# A nanobody against a HIT family protein

The surface this nanobody covers is made mostly of loops, with part of a helix and a little strand alongside. It belongs to a histidine triad (HIT) family protein from Bacteroidota, and the chain shown may be a single domain of it.

Target: MSEMSVTCPFCNLKGEIEIICETENCIAFYDGFPVNPGHALVIPKRHIANYFELSCEEIQEMQIVLRRVKGIIDERYHPDGFNIGVNVNEAAGQSVFHVHMHLIPRYKDDVENPKGGVRGVIPHKQKY

Starting nanobody: EVQLVESGGGLVQAGGSLRLSCVASGITSRPYFEAWYRQPPGNERDWVATITRSRIVAADSVKGRFTVSRDNAKNTLYLQMNSLEPEDTATYYCWDNSRQIWGQGTLVTVSS

Here is the predicted structure of the unmutated complex.
Amino acid sequence: MSEMSVTCPFCNLKGEIEIICETENCIAFYDGFPVNPGHALVIPKRHIANYFELSCEEIQEMQIVLRRVKGIIDERYHPDGFNIGVNVNEAAGQSVFHVHMHLIPRYKDDVENPKGGVRGVIPHKQKY
Amino acid sequence: EVQLVESGGGLVQAGGSLRLSCVASGITSRPYFEAWYRQPPGNERDWVATITRSRIVAADSVKGRFTVSRDNAKNTLYLQMNSLEPEDTATYYCWDNSRQIWGQGTLVTVSS
């Protein structure tokens, strides 16, 4: 049985979120504070804070959902690229302690200097 | 402080056209990445179109009918809406993605 927390916003998704798809153990929905149009979250239904504590089955299911969501976003938003990431623990900027994988669509020239991509988690290290 | 102000909304008959404007105050140039969204009465805000320096993308529901453009001399973002349908009735918002700020919105009502 999945663990739940009444105070976790991802265990108790509020009715104004837009769900993209749902499987037995995973759900995907559009982020309420999108970085770019089509920004989505893929989460396990089980309340677990740390990505590295997911089961192999959960990881596999999340990857299947990620590919499905990517296809839906491609068709609706037509992005030019994506960044994919998970913040693990407070030191990496995790603020909701329920695993969520970000799928962030990117559009050509959405920033001036996109080279480096996810290196930008340390802003002054993005350029190399 | 940066503020976004939309204008140009109003009542229009189906099949008609409107041009919405979004003026940014407190900056000297438009951001690199902007979008239009709309919120139909009683519904969630929905994406309409995106513009960057090299890219314009519109939602399938408005593709071919709506066009996004900029006028840098007037520091204004535009949404040209043609062949309007009653389903296009909504409050339209501009979005500055770099600063993560919304405009106040302008109401478009399309009568049948």

Numbering runs sequentially along each chain, without an antibody scheme. The target's patch includes G15 and E16, the loop P34–P37, and the stretches E75–D80 and Y107–E112. All structures and outcomes here are computed, so even plausible effects on binding remain unmeasured.

Each mutant is built on, and compared with, the current lead. At first that is the starting nanobody, which has no reliable modelled position on the target.

## CDR2 and its neighbour CDR1

What does R55L do? It replaces a charged CDR2 side chain, with no known partner, by a hydrophobic one.

Result: The mutation is expected to hurt. Placement remains uncertain, so no contact can explain why.

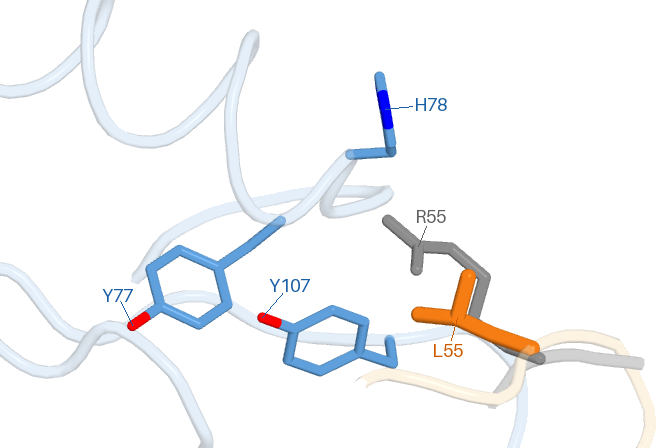
R55L near target Y77, H78 and Y107, with the old binder laid onto the new pose, the old side chain gray, the new one orange and target residues blue. In every panel, a dashed line is a polar contact in that particular model; the text goes by what most predictions agree on, which may be fewer bonds.

What about T52Y, which puts an aromatic ring in place of a small CDR2 threonine whose contacts are unknown?

Result: This too is expected to hurt, and the model offers no dependable interface to interpret.

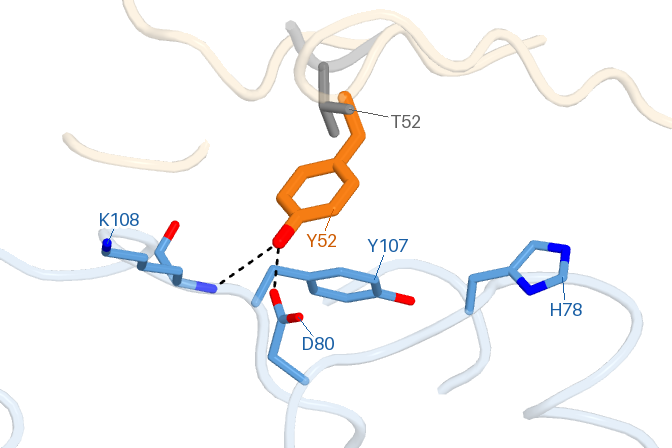
T52Y near target H78, D80, Y107 and K108, with the old binder overlaid on the new pose.

How does S54K fare, adding length and positive charge at another unplaced CDR2 residue?

Result: We expect the lysine to hurt. The binder still has no settled position.

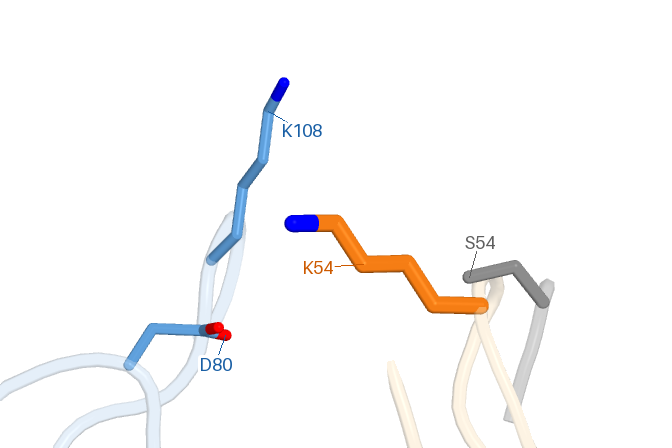
S54K near target D80 and K108, with the old binder overlaid on the new pose.

Suppose four consecutive CDR2 residues change, as T52V/R53N/S54D/R55Y, removing two positive charges and adding a negative one?

Result: The set is expected to hurt. Neither version docks convincingly, and the mutations cannot be judged separately.

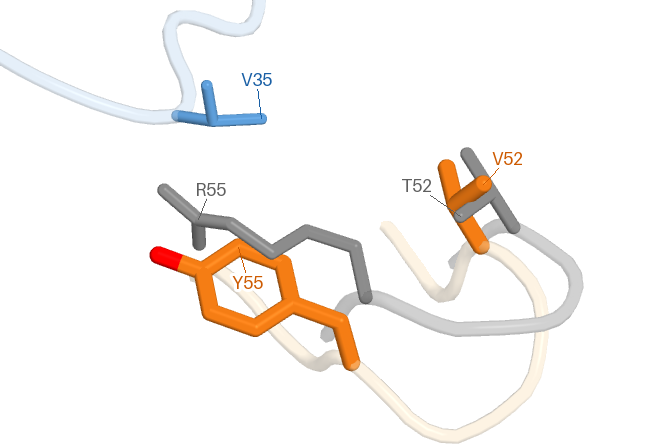
R55Y and T52V with target V35, the old binder overlaid on the new pose.

And Y32H/F33W/R53T/S54W, which exchanges two CDR1 rings and alters two CDR2 residues, all without established contacts?

Result: Together they are expected to hurt, for reasons the uncertain structure does not reveal. The starting sequence remains the current lead.

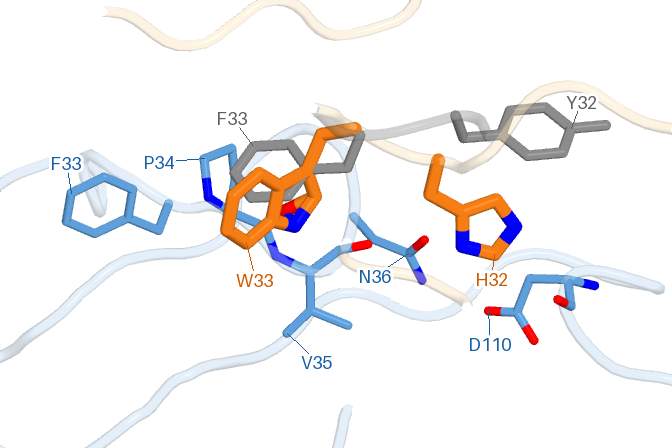
F33W and Y32H near target F33, P34, V35, N36 and D110, the old binder overlaid on the new pose.

## CDR3, CDR2 and CDR1

What happens with N97S, which shortens a polar CDR3 side chain that has no known partner?

Result: N97S is expected to help, and this mutant becomes the current lead. The binder now takes a credible position, with S97 just brushing target V35 and N36. So light a contact suggests that the smaller residue may simply make room for the rest of the interface.

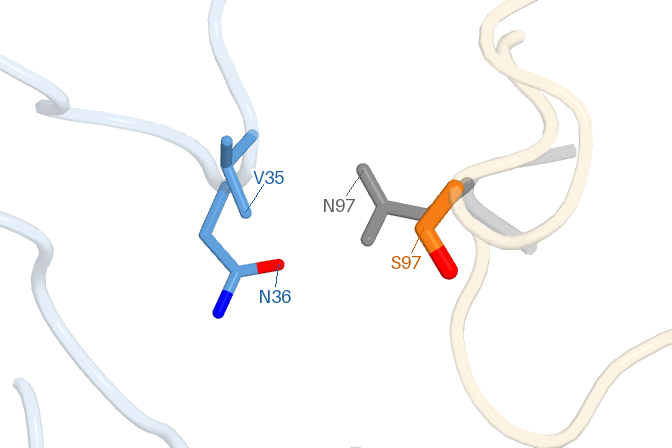
N97S beside target V35 and N36.

How does S54K behave in this background? Binder S54 hydrogen bonds to target D109 and to the backbone of target K108.

Result: Again it is expected to hurt, and the docking becomes unreliable. Lysine could in principle pair with aspartate, but it probably cannot reproduce the short hydroxyl's close hydrogen bonds.

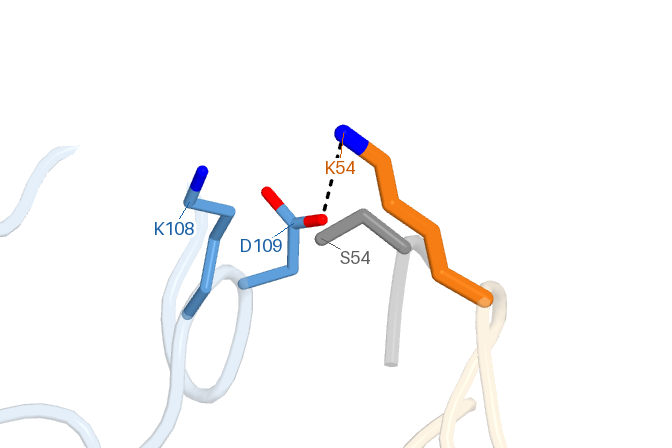
S54K beside target K108 and D109.

What does A35W do in CDR1, where the alanine only grazes target P37?

Result: It is expected to hurt badly, leaving no trustworthy binding position. A space that accommodates a methyl group likely has no room for an indole.

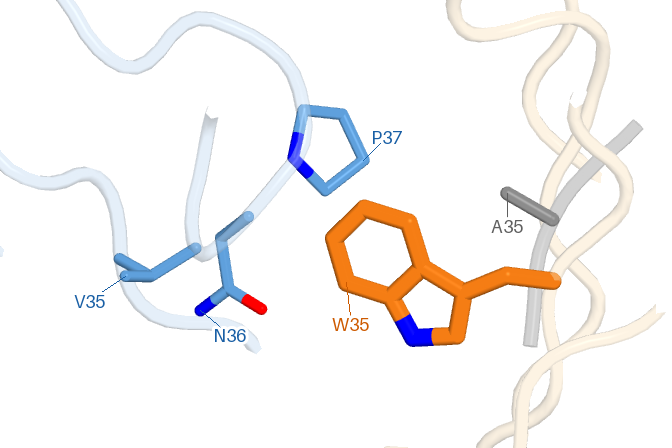
A35W beside target V35, N36 and P37.

What should we make of F33L/A35P/R55S/S97Q? Binder F33 rests against target N36, P37, Y107 and D110, while A35 and S97 lightly touch the target's P34–P37 loop. Binder R55 forms a salt bridge with target D80 and a hydrogen bond to the H78 backbone.

Result: The combination is expected to hurt, and the binder loses its defined position. Serine cannot keep the salt bridge, proline constrains the backbone and glutamine adds bulk, but no single cause is isolated.

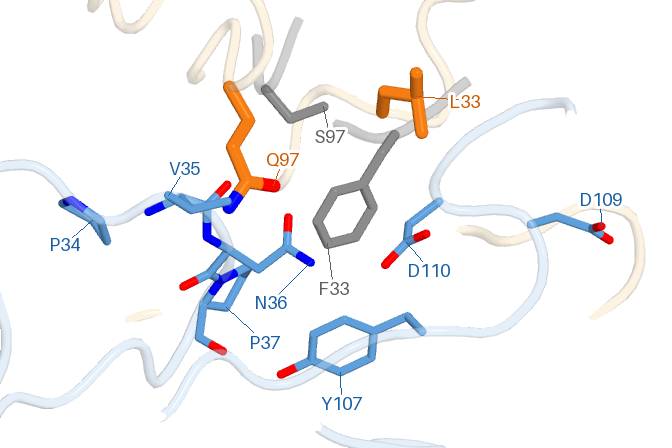
F33L and S97Q near target P34–P37, Y107, D109 and D110, with the mutant laid onto the earlier pose.

What follows from T52M? The binder's threonine hydrogen bonds to the backbone of target K108 and lies against D109.

Result: Methionine is expected to hurt a great deal, and no firm docking survives. It is longer and lacks a hydroxyl, so it probably fits poorly against this polar loop.

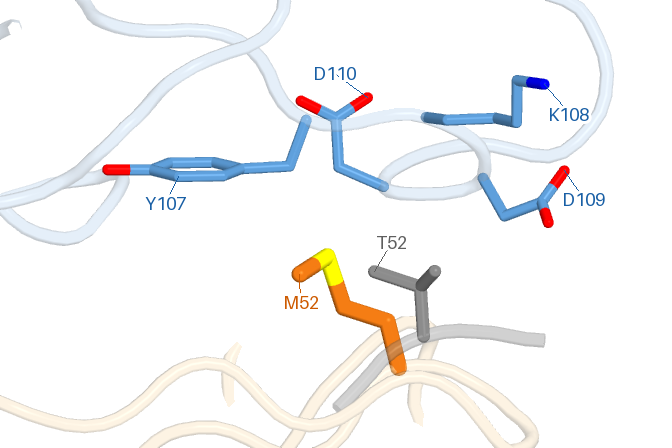
T52M beside target Y107, K108, D109 and D110.

How about T28G/F33L/I56T/R99N, spread over all three CDRs? Only F33 has lasting contacts, with target N36, P37, Y107 and D110.

Result: This mutant is expected to hurt severely, and its placement is unreliable. We cannot assign blame, since even residues that touch nothing may support a loop's shape.

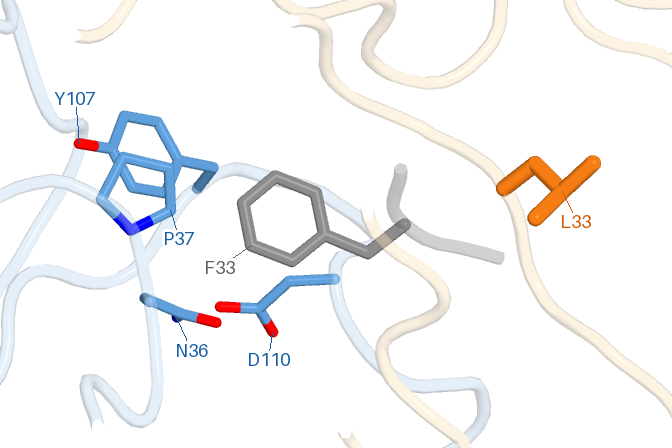
F33L near target N36, P37, Y107 and D110, with the mutant laid onto the earlier pose.

## Around the target's P37 and Y107

What does W95Q do in CDR3, where the tryptophan covers target V35, N36 and P37?

Result: We expect it to hurt greatly, as the model can no longer place the binder with confidence. Aromatic rings pack well against proline, and glutamine likely offers too little flat, nonpolar surface.

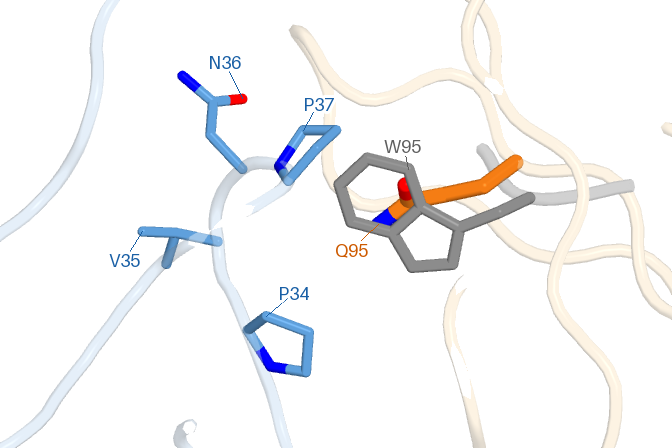
W95Q beside target P34–P37.

What difference does one hydroxyl make? F33Y adds it to the binder ring lying against target N36, P37, Y107 and D110.

Result: It is expected to hurt substantially, and the docking becomes uncertain. The site may be too tight for a longer side chain, or may bury the hydroxyl without a partner.

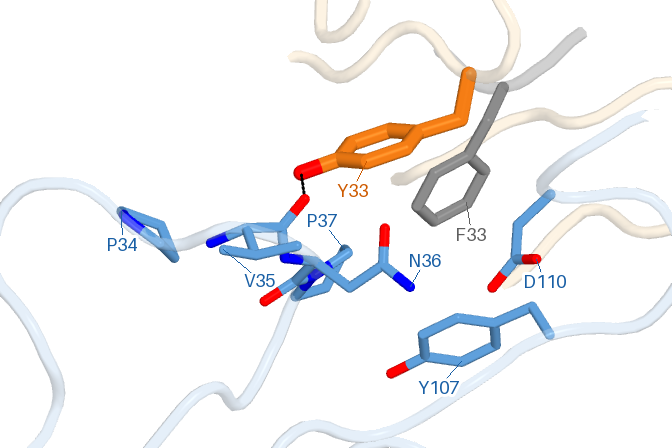
F33Y beside target P34–P37, Y107 and D110.

What of F33L/R53Q/S54N/R55E? Besides altering the same ring, it replaces binder R53, which forms a salt bridge with target D109; S54, which hydrogen bonds to target K108 and D109; and R55, which engages target H78 and D80.

Result: These mutations are expected to hurt heavily, with no dependable complex remaining. Removing both salt bridges and placing a glutamate near D80 is a plausible cause, though the effects are not separated.

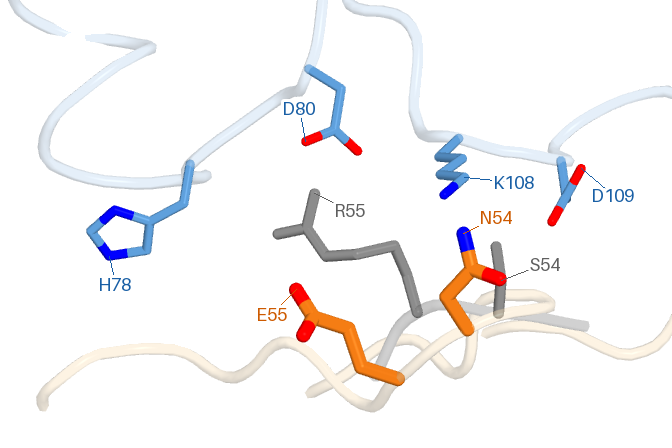
R55E and S54N near target H78, D80, K108 and D109, with the mutant laid onto the earlier pose.

And F33L alone, exchanging the ring that meets target N36, P37, Y107 and D110 for a branched aliphatic side chain?

Result: It is expected to help greatly, and becomes the current lead. Leucine keeps P37, Y107 and D110 but lets go of N36. Binder Y32 and T52 now pack against target D110, and binder T50 against Y107, while binder V57 leaves target H78.

The smaller residue probably lets its neighbours settle closer, which also fits the result with tyrosine. The earlier mutants containing F33L therefore likely suffered from their other mutations, alone or in combination with it.

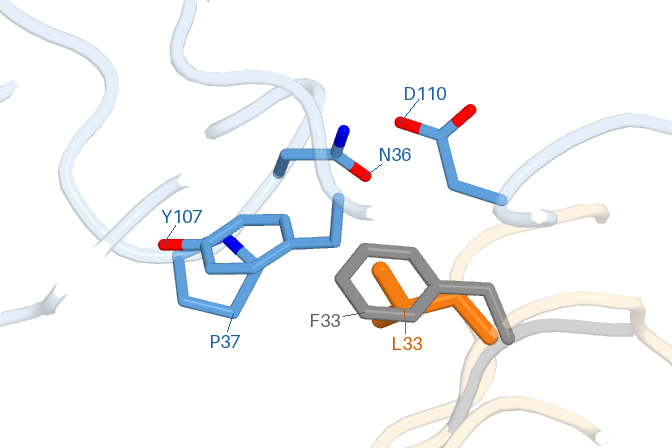
F33L beside target N36, P37, Y107 and D110.

## The CDR2 edge and CDR3

What does R55K/A58L/S97A/Q100G do? Binder R55 contacts target D80 and the H78 backbone, A58 skims H78, S97 skims V35 and N36, and Q100 hydrogen bonds to the backbone of target P34.

Result: The set is expected to help, and all four mutations pass into the current lead. K55 keeps the salt bridge and hydrogen bond and adds packing on target Y107. A97 touches as lightly as serine did, while L58 and G100 make no lasting contact. Binder V57 regains target H78, and S54 stops packing against D109.

Keeping the charge at 55 while adding a contact may contribute, but no mutation earns individual credit.

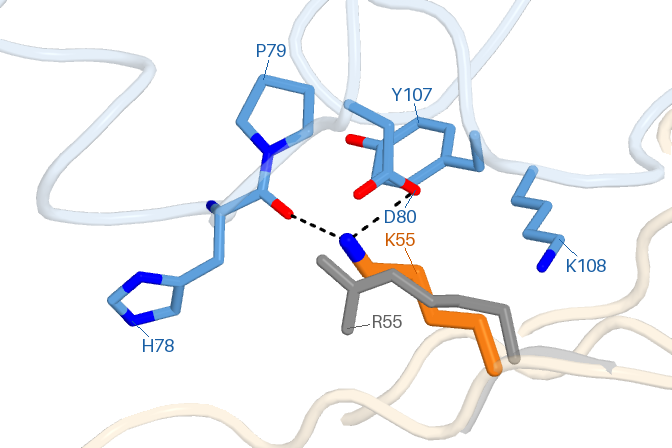
R55K beside target H78, P79, D80, Y107 and K108.

What happens when R99G removes a CDR3 side chain that has no steady partner on the target?

Result: It is expected to hurt. Glycine makes no steady contact either, but binder W95 loses target P34, while framework E44 gains target I17. Added flexibility or lost charge could be responsible; the contacts alone do not settle it.

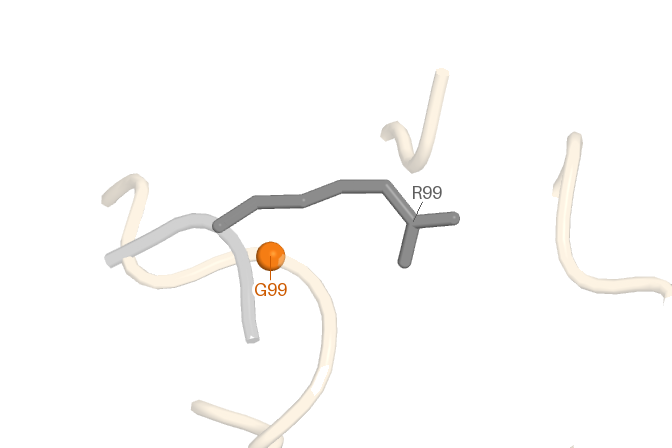
R99G, with no target residue close enough to be drawn.

What about W95T, which substitutes a small branched residue for the ring now lying on target P34, N36 and P37?

Result: Threonine is expected to hurt. It has no lasting contact with the target, and the losses extend to CDR2: binder R53 gives up its packing and salt bridge with target D109, and K55 leaves Y107. Taken with W95Q, this suggests that the tryptophan helps seat the whole binder.

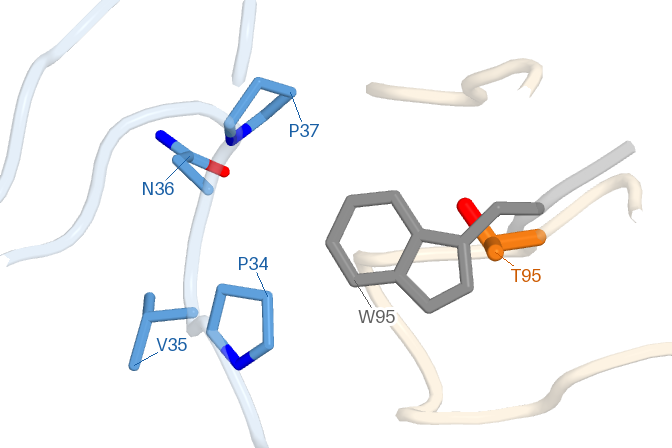
W95T beside target P34–P37.

## The whole interface

The best design overall is the R55K/A58L/S97A/Q100G mutant, which differs from the start by F33L/R55K/A58L/N97A/Q100G. It is predicted to bind far better than the starting nanobody, through a confidently modelled interface.

Final nanobody: EVQLVESGGGLVQAGGSLRLSCVASGITSRPYLEAWYRQPPGNERDWVATITRSKIVLADSVKGRFTVSRDNAKNTLYLQMNSLEPEDTATYYCWDASRGIWGQGTLVTVSS

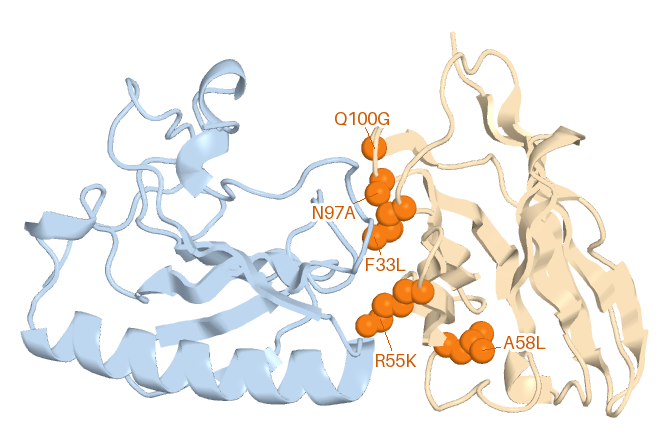
The final complex, with the target pale blue, the binder pale orange and side chains that differ from the start as orange spheres.

What does this target want from a binder? Around its P37, the predictions favor closely fitted nonpolar side chains: a broad tryptophan at binder position 95, and leucine in preference to an aromatic ring at 33. Binder W47 and T50 also pack on P37, reaching target Y77 and Y107 respectively. Small residues appear to suit binder positions 35 and 97.

Along target K108 and D109, the predictions favor short hydroxyl side chains, binder T52 and S54, which hydrogen bond to the backbone. They also favor keeping positive charges opposite the aspartates, binder R53 at D109 and K55 at D80, although that evidence comes largely from combined mutations and modelled contacts.

At the margins, binder Y32 lies along target D110–E112 and hydrogen bonds to E112, and binder V57 meets H78. Framework D46 forms a salt bridge with target R76, and E44 rests against target E16. These contacts were not tested individually.

The predictions argue against extra bulk at binder positions 33, 35, 52 and 54, against shrinking W95 or removing the positive charge at 55, and against assuming that a residue such as R99 is dispensable because it makes no direct contact.